The starting design was a 66-residue minibinder, a leading loop followed by three helices, set against a Methanosalsum protein annotated as exonuclease RNase T and DNA polymerase III.

Target sequence, possibly one domain of the protein: MGNGVICLDVETTGLHSTDEILQLAIIDDLGDILFYDYFKPLTKKVWPEAQKIHGISPPMVQDKKSICFHKPKIEDILRKSDTVVGYNIINYDLKFLHSSGITIPEMTVYDVMLEFADICGEWSEYYQNNKWQKLCTCAEYYGYPHLENLHDSMEDTRATLYCYKIMSSKSSDNL

Starting binder sequence: MSSSFSSSSSRLPSREEVRRLFRAWLAGGSSLSEEERELFERGPLFAGLMKRMDPEEADEYLRRLR

The two are predicted to dock like this:
Amino acid sequence: MGNGVICLDVETTGLHSTDEILQLAIIDDLGDILFYDYFKPLTKKVWPEAQKIHGISPPMVQDKKSICFHKPKIEDILRKSDTVVGYNIINYDLKFLHSSGITIPEMTVYDVMLEFADICGEWSEYYQNNKWQKLCTCAEYYGYPHLENLHDSMEDTRATLYCYKIMSSKSSDNL
Amino acid sequence: MSSSFSSSSSRLPSREEVRRLFRAWLAGGSSLSEEERELFERGPLFAGLMKRMDPEEADEYLRRLR
């Protein structure tokens, strides 16, 4: 039996094409961990600005394997899944996974940020679109019970899945 | 690049545009125009911060890093 729906989150050394994944979390639709580990980057040695955001330091990953070592396991999880869920997952998490050599199969991709932006409908004249909202705004909107823990990467993944489940059930109700 | 957030190129793509750009990029990117490639590349500049910042906060943060 496959995984059906999974939710994932990555943390990186930064936002540029030369940056690398430091951490990957994958949970299934029951919230059970399918993957949760750190990676030692291939070329980056320090990332002070990203570290201020996610708290992952070079010593924390010094003795970890590279993402290449984990590639078969990560790809097996993706291949066995019907839908992958994330927050800004298309522009960030899947781009970095692909750039790191992970094959992204043909699968349904549900980006909670993009869907929530249109549910909110907060038009921005500057951006000429509905404003993209941060995760804590989305989680608060749907009543996620652990808002105080959203500075943690695994908790971010769980909050994203929580919002997805509500959003996808309400979308079905609106049809 | 982050400094190219001029008002003329500040548009956020629609979710259908994001999906189309991503599929084209996975297929090698040869079908992307230069404008489409720039629009998609700006997404990564917001992405990691957007889980914890809205677009205005992310733009301000990136400006301060220069």
């Amino acid at each position: 039996m496959g995984n059906g729906v999974i939710c994932l989150d990555v943390e990186t050394t930064g936002l540029h094409s030369t940056d690398e994944i430091l951490q990957l979390a994958i949970i299934d639709d029951l919230g059970d961990i399918l993957f949760y580990d750190y990676f030692k980057p291939l070329t980056k040695k320090v990332w002070p600005e990203a570290q201020k955001i996610h708290g992952i330091s070079p010593p924390m990953v010094q003795d970890k394997k590279s993402i290449c070592f984990h590639k078969p396991k990560i790809e097996d999880i993706l291949r066995k899944s019907d839908t992958v869920v994330g927050y800004n997952i298309i522009n960030y998490d899947l781009k970095f996974l692909h750039s790191s050599g992970i094959t992204i199969p043909e699968m349904t991709v549900y980006d909670v940020m993009l869907e929530f932006a249109d549910i909110c409908g907060e038009w921005s004249e500057y951006y000429q679109n509905n404003k993209w909202q941060k995760l804590c705004t989305c989680a608060e909107y749907y009543g996620y019970p652990h808002l105080e823990n959203l500075h943690d990467s695994m908790e971010d993944t769980r909050a994203t899945l929580y919002c997805y489940k509500i959003m996808s059930s309400k979308s079905s109700d609106n049809l | 690049m982050s400094s190219s957030f001029s008002s003329s190129s500040s548009r956020l793509p629609s979710r259908e545009e994001v999906r189309r750009l991503f599929r084209a990029w996975l297929a090698g990117g040869s079908s992307l125009s230069e404008e489409e490639r720039e629009l998609f590349e700006r997404g990564p500049l917001f992405a990691g911060l957007m889980k914890r910042m809205d677009p205005e906060e992310a733009d301000e943060y990136l400006r301060r890093l220069r």

The binder's loop ran along target Y126, Y127, N129 and W132. Helix 1 laid V18, F22, W25 and L26 across a largely nonpolar target surface including I90, L94, H98 and L114. Helices 2 and 3 added packing and salt bridges. All structures here, and every gain, loss or lack of change, were estimated by computation rather than measured.

## Trial 1: In and before helix 3

The mutations M53->W, Y61->L and L65->H made a poorer predicted binder. Binder Y61 had hydrogen-bonded to the backbone of target E49 and rested on I53, while binder L65 lay against E49 and M53 only grazed target K134. Leucine lacks tyrosine's hydroxyl, but the variant could not be placed reliably, so the cause remained open.

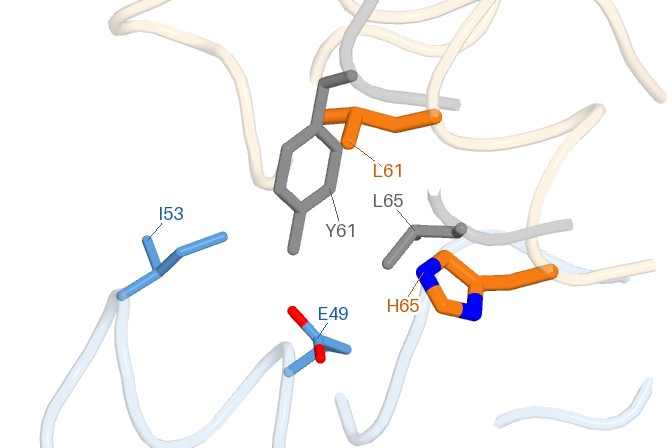
Y61->L and L65->H near target E49 and I53, with old side chains gray, new ones orange and target residues blue. In every panel, a dashed line is a polar contact in that particular model; the discussion ignores those that don't recur across predictions.

## Trial 2: A charge in helix 1

With F22->D alone, computed binding went down sharply. The binder's ring had covered target I90 and L94, and no dependable pose emerged without it. A short, charged side chain probably left this hydrophobic patch poorly covered while being costly to bury.

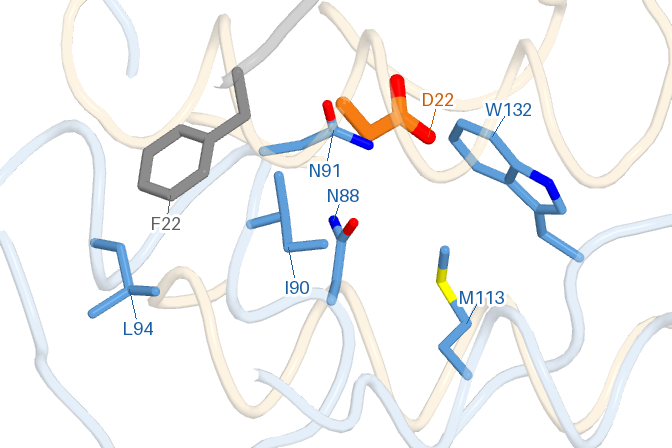
F22->D, laid onto the earlier design's pose, near target I90, N91, L94 and M113.

## Trial 3: Along helix 3

D59->H with L65->K underperformed in silico. Binder D59 had hydrogen-bonded to target Y127, which histidine merely brushed, and K65 did not keep leucine's contact with target E49. Binder D54 and P55 also lost contacts with target K131, suggesting a wider loosening.

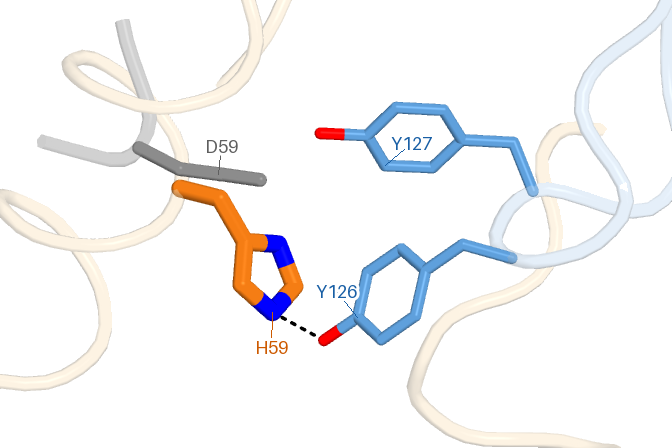
D59->H beside target Y126 and Y127.

## Trial 4: An amide and a shorter acid

The pair F22->N and E57->D was inferior by the score, and its placement was uncertain. Shortening binder E57 may have strained its salt bridge with target K134. Asparagine, though neutral, was probably another poor match for target I90 and L94.

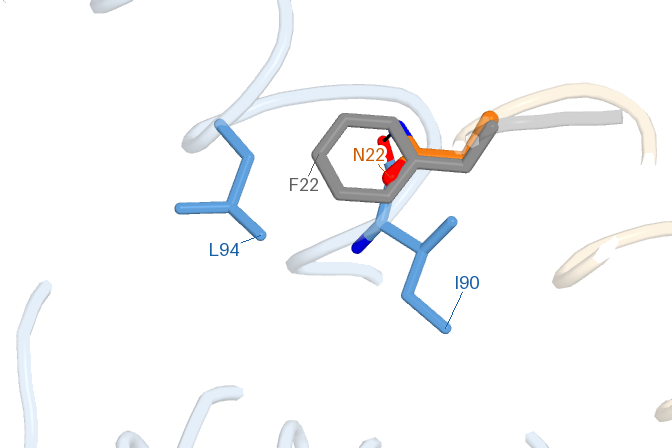
F22->N facing target I90 and L94.

## Trial 5: Near the N-terminus

S3->F and R15->N gave a better predicted binder, which became the incumbent, the design on which later mutations were made. Binder N15 still lay against target L114, but replaced arginine's salt bridges to target E115 and D118 with hydrogen bonds. These acids apparently did not require a positive partner there. Binder position 3 had no lasting contact before or after, although its contribution was not tested separately.

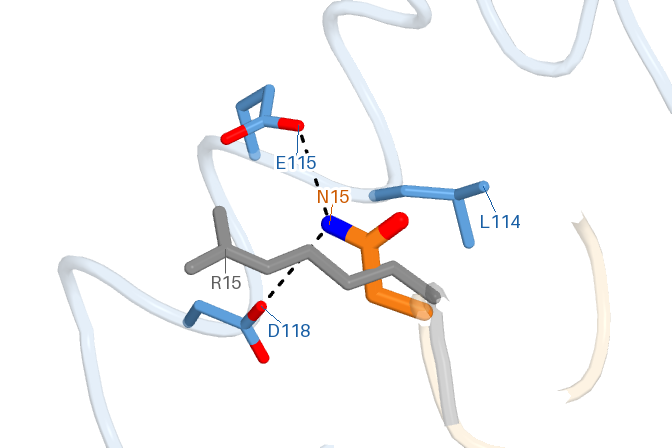
R15->N with target L114, E115 and D118.

## Trial 6: Larger polar side chains

Together, S8->Q, A47->H and P55->Q were far less likely to bind, by the model. Binder H47 gained a hydrogen bond to target D93 but lost alanine's backbone bond to target N88. Binder Q55 traded packing on target K131 and W132 for hydrogen bonds to N129 and the W132 backbone, while binder position 8 stayed unengaged. The new polar contacts may not have repaid the cost of shedding water.

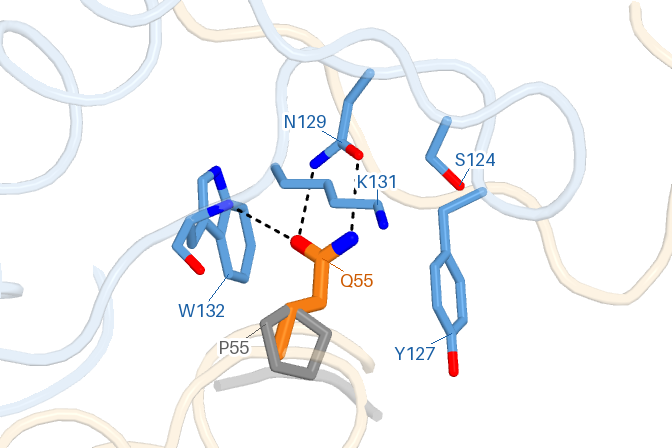
P55->Q among target Y127, N129, K131 and W132.

## Trial 7: The start of helix 3

On its own, P55->F underperformed the incumbent in silico. Proline had nestled against target Y127, K131 and W132, with a backbone hydrogen bond to Y127. Phenylalanine kept only the Y127 packing, and binder D54 lost its salt bridge to target K131. The larger ring seemingly fitted poorly in this setting.

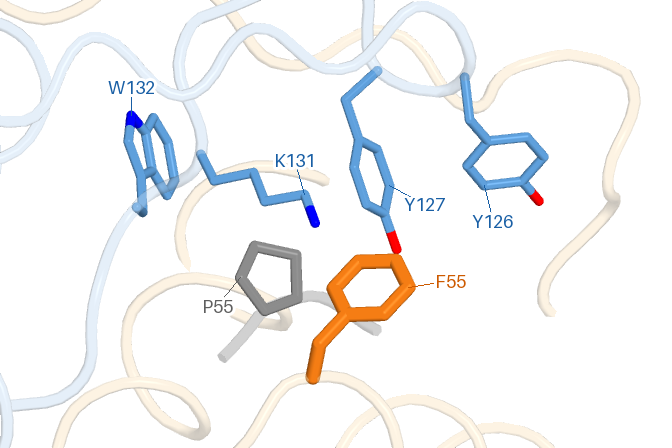
P55->F near target Y127, K131 and W132.

## Trial 8: Smaller residues on helix 1

Computed binding fell steeply with N15->G, R19->V and W25->N, and no trustworthy pose remained. The mutations removed side chains that had bonded to target E115 and D118, along with the indole lying over target K95 and H98. Glycine and valine may also have destabilized the helix.

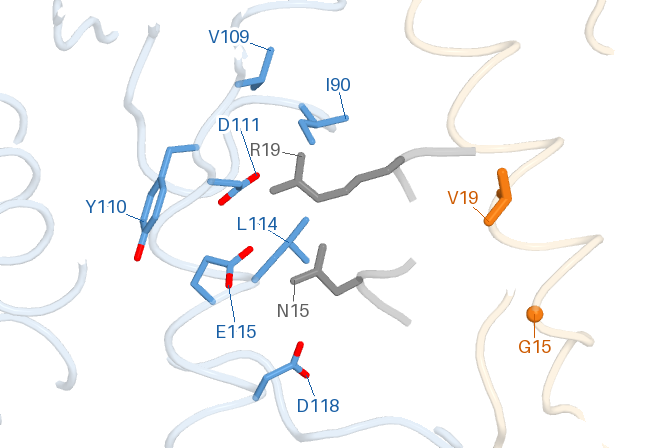
R19->V and N15->G, laid onto the earlier design's pose, near target V109, L114, E115 and D118.

## Trial 9: Leucines to tyrosines

L12->Y plus L26->Y produced a poorer predicted binder. Binder Y12 spread further along the target loop and hydrogen-bonded to the W132 backbone, while binder Y26 bonded to the backbone of target I104. Elsewhere, contacts with target E115 and Y92 disappeared. The contacts did not clearly explain the decline.

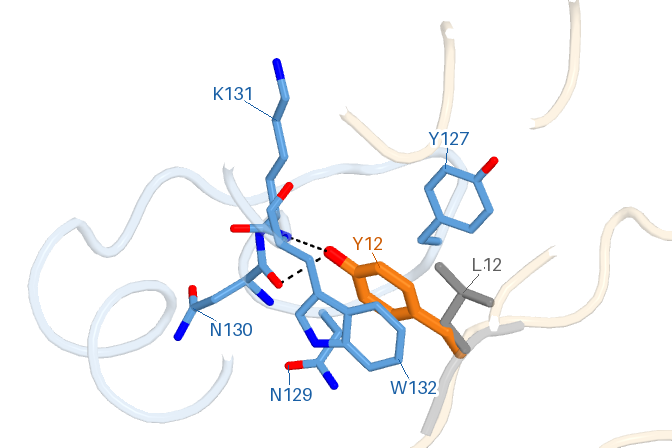
L12->Y along target Y127, N129, N130, K131 and W132.

## Trial 10: Around the target's aromatic loop

L12->H, M50->L and D59->I were greatly inferior by the score. Binder L12 and M50 had both leaned on target W132, and binder D59 had hydrogen-bonded to target Y127, which isoleucine's side chain cannot do. With no reliable pose, a weakened hold on this loop was only a plausible reading.

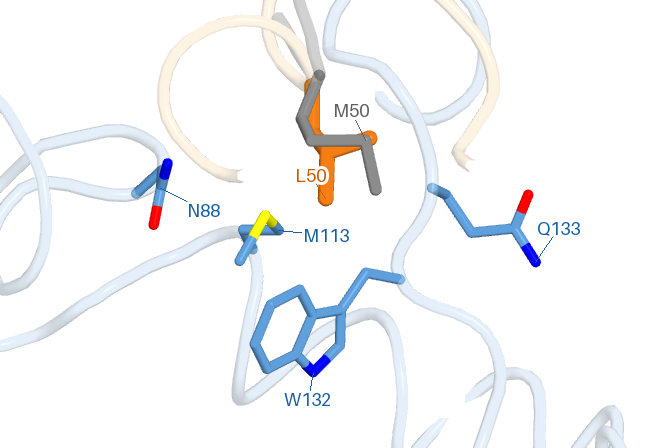
M50->L near target N88, M113, W132 and Q133.

## Trial 11: Helices 2 and 3 together

G43->A, P44->R and P55->F outperformed the incumbent in silico, and all were carried forward. Binder A43 scarcely met the target, while R44 reached the backbone of target L15, despite lying near the like charge of target K95. This time binder F55 contacted target S124, Y127, K131 and W132. Since P55->F alone had been unfavorable, its companions mattered; replacing glycine and proline perhaps steadied helix 2 and seated the ring differently.

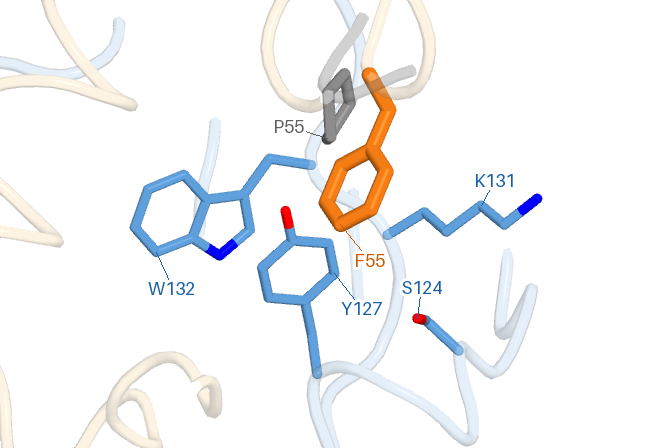
P55->F with target S124, Y127, K131 and W132.

## Trial 12: A shorter branch in helix 2

Computed binding went up with L45->V, which was kept. Leucine had touched target L15, whereas valine found no regular partner. Binder L26 regained target I104, and binder K51 lost its salt bridge to target D93. These shifts offered no clear reason for the gain.

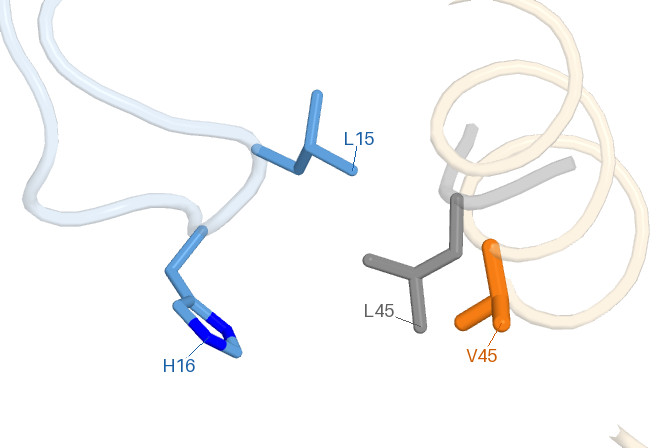
L45->V beside target L15 and H16.

## Trial 13: One mutation per helix

By the model, F22->Q, E41->R and R63->M left the design much less likely to bind. Binder Q22 retained target I90 but lost L94, M63 largely withdrew from target Y126, and position 41 gave up a marginal contact with target K95. Though not isolated here, the polar substitution fitted the earlier pattern at position 22.

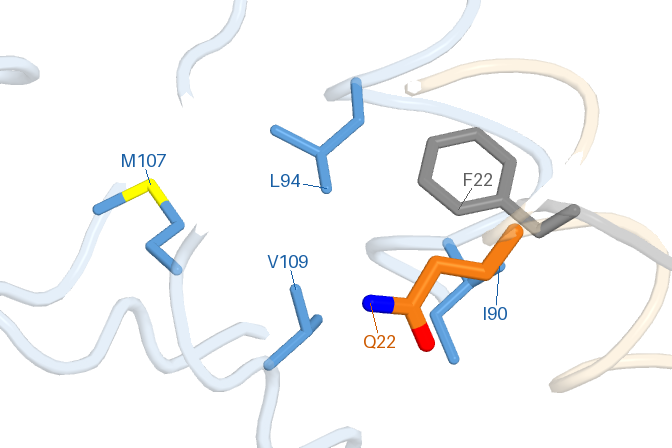
F22->Q near target I90, L94, M107 and V109.

## Trial 14: Nonpolar substitutions

S8->L, L12->F and E56->M yielded a far poorer predicted binder. Binder F12 preserved leucine's packing partners but lost the backbone hydrogen bond to target N129. Uncharged M56 could not maintain the salt bridge to target K131, and binder L8 added no stable contact. Either lost bond could have contributed.

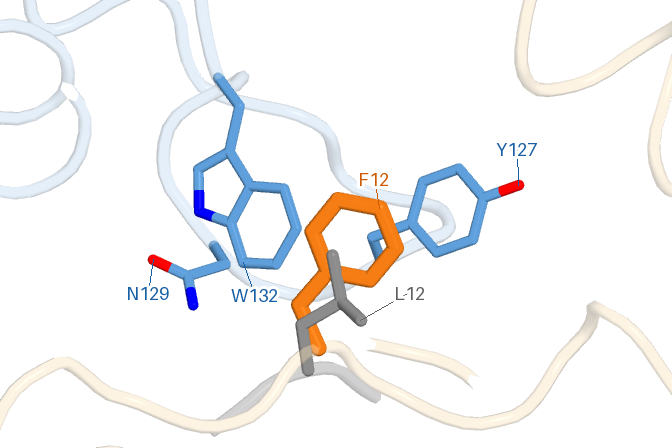
L12->F against target Y127, N129 and W132.

## Trial 15: Helices 1 and 2

R19->H, F40->L and R52->T were superior by the score and joined the incumbent. Binder H19 exchanged a salt bridge with target E115 for packing on target I90 and V109. Binder T52 kept target I53 while releasing L15, and binder L40 remained peripheral. Binder R44 lost its bond to target L15, but also its close approach to the charge of target K95. Added packing and reduced repulsion may both have helped.

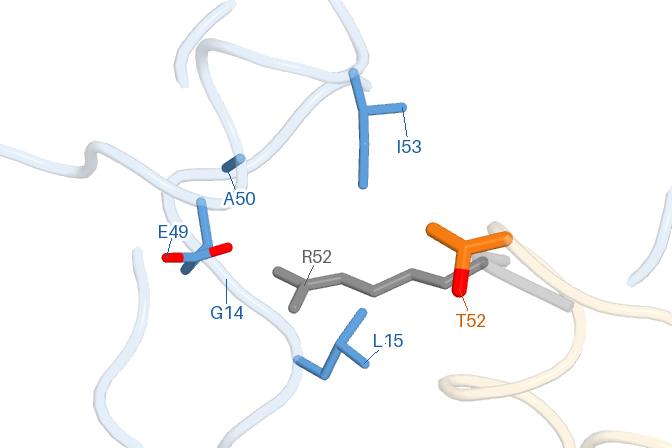
R52->T near target L15, E49 and I53.

## What the predictions favored

The best design carried S3->F, R15->N, R19->H, F40->L, G43->A, P44->R, L45->V, R52->T and P55->F. It was a far better predicted binder than the start, with a confidently modelled interface.

Final binder sequence: MSFSFSSSSSRLPSNEEVHRLFRAWLAGGSSLSEEERELLERARVFAGLMKTMDFEEADEYLRRLR

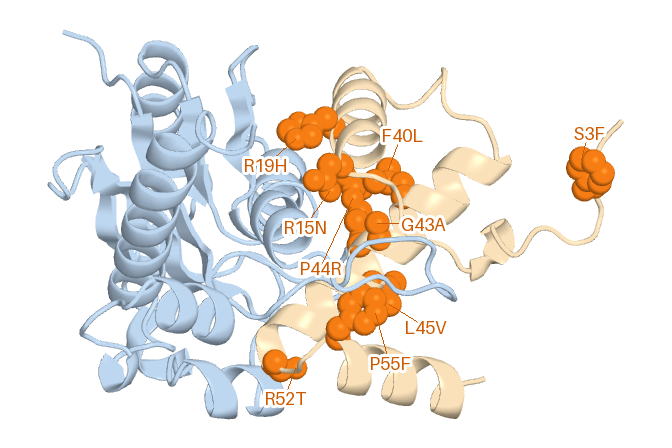
The final complex, with the target pale blue, the binder pale orange and side chains that differ from the start as orange spheres.

The predictions favored a hydrophobic face on helix 1, with binder V18, F22, W25 and L26 covering target I90, L94, H98, I104 and L114. The evidence was clearest for F22, where every variant with a polar or charged replacement fared worse. At the edge of that face, a hydrogen-bonding N15 and a packing H19 served in place of arginines.

They also favored a close hold on the target loop from Y126 to K134. This came from binder L12 with its backbone hydrogen bonds, nonpolar F46 and M50 against target W132, and acidic E56 and D59 for target K131 and Y127. An aromatic residue at binder position 55 was favored only alongside A43 and R44.

The changes to avoid, by these predictions, were polar residues at binder position 22 and, on the weaker evidence of combined mutations, rings at position 12, a stripped-down helix 1 face, and loss of the acids at 56 and 59. Extra hydrogen bonds alone did not ensure a better predicted binder.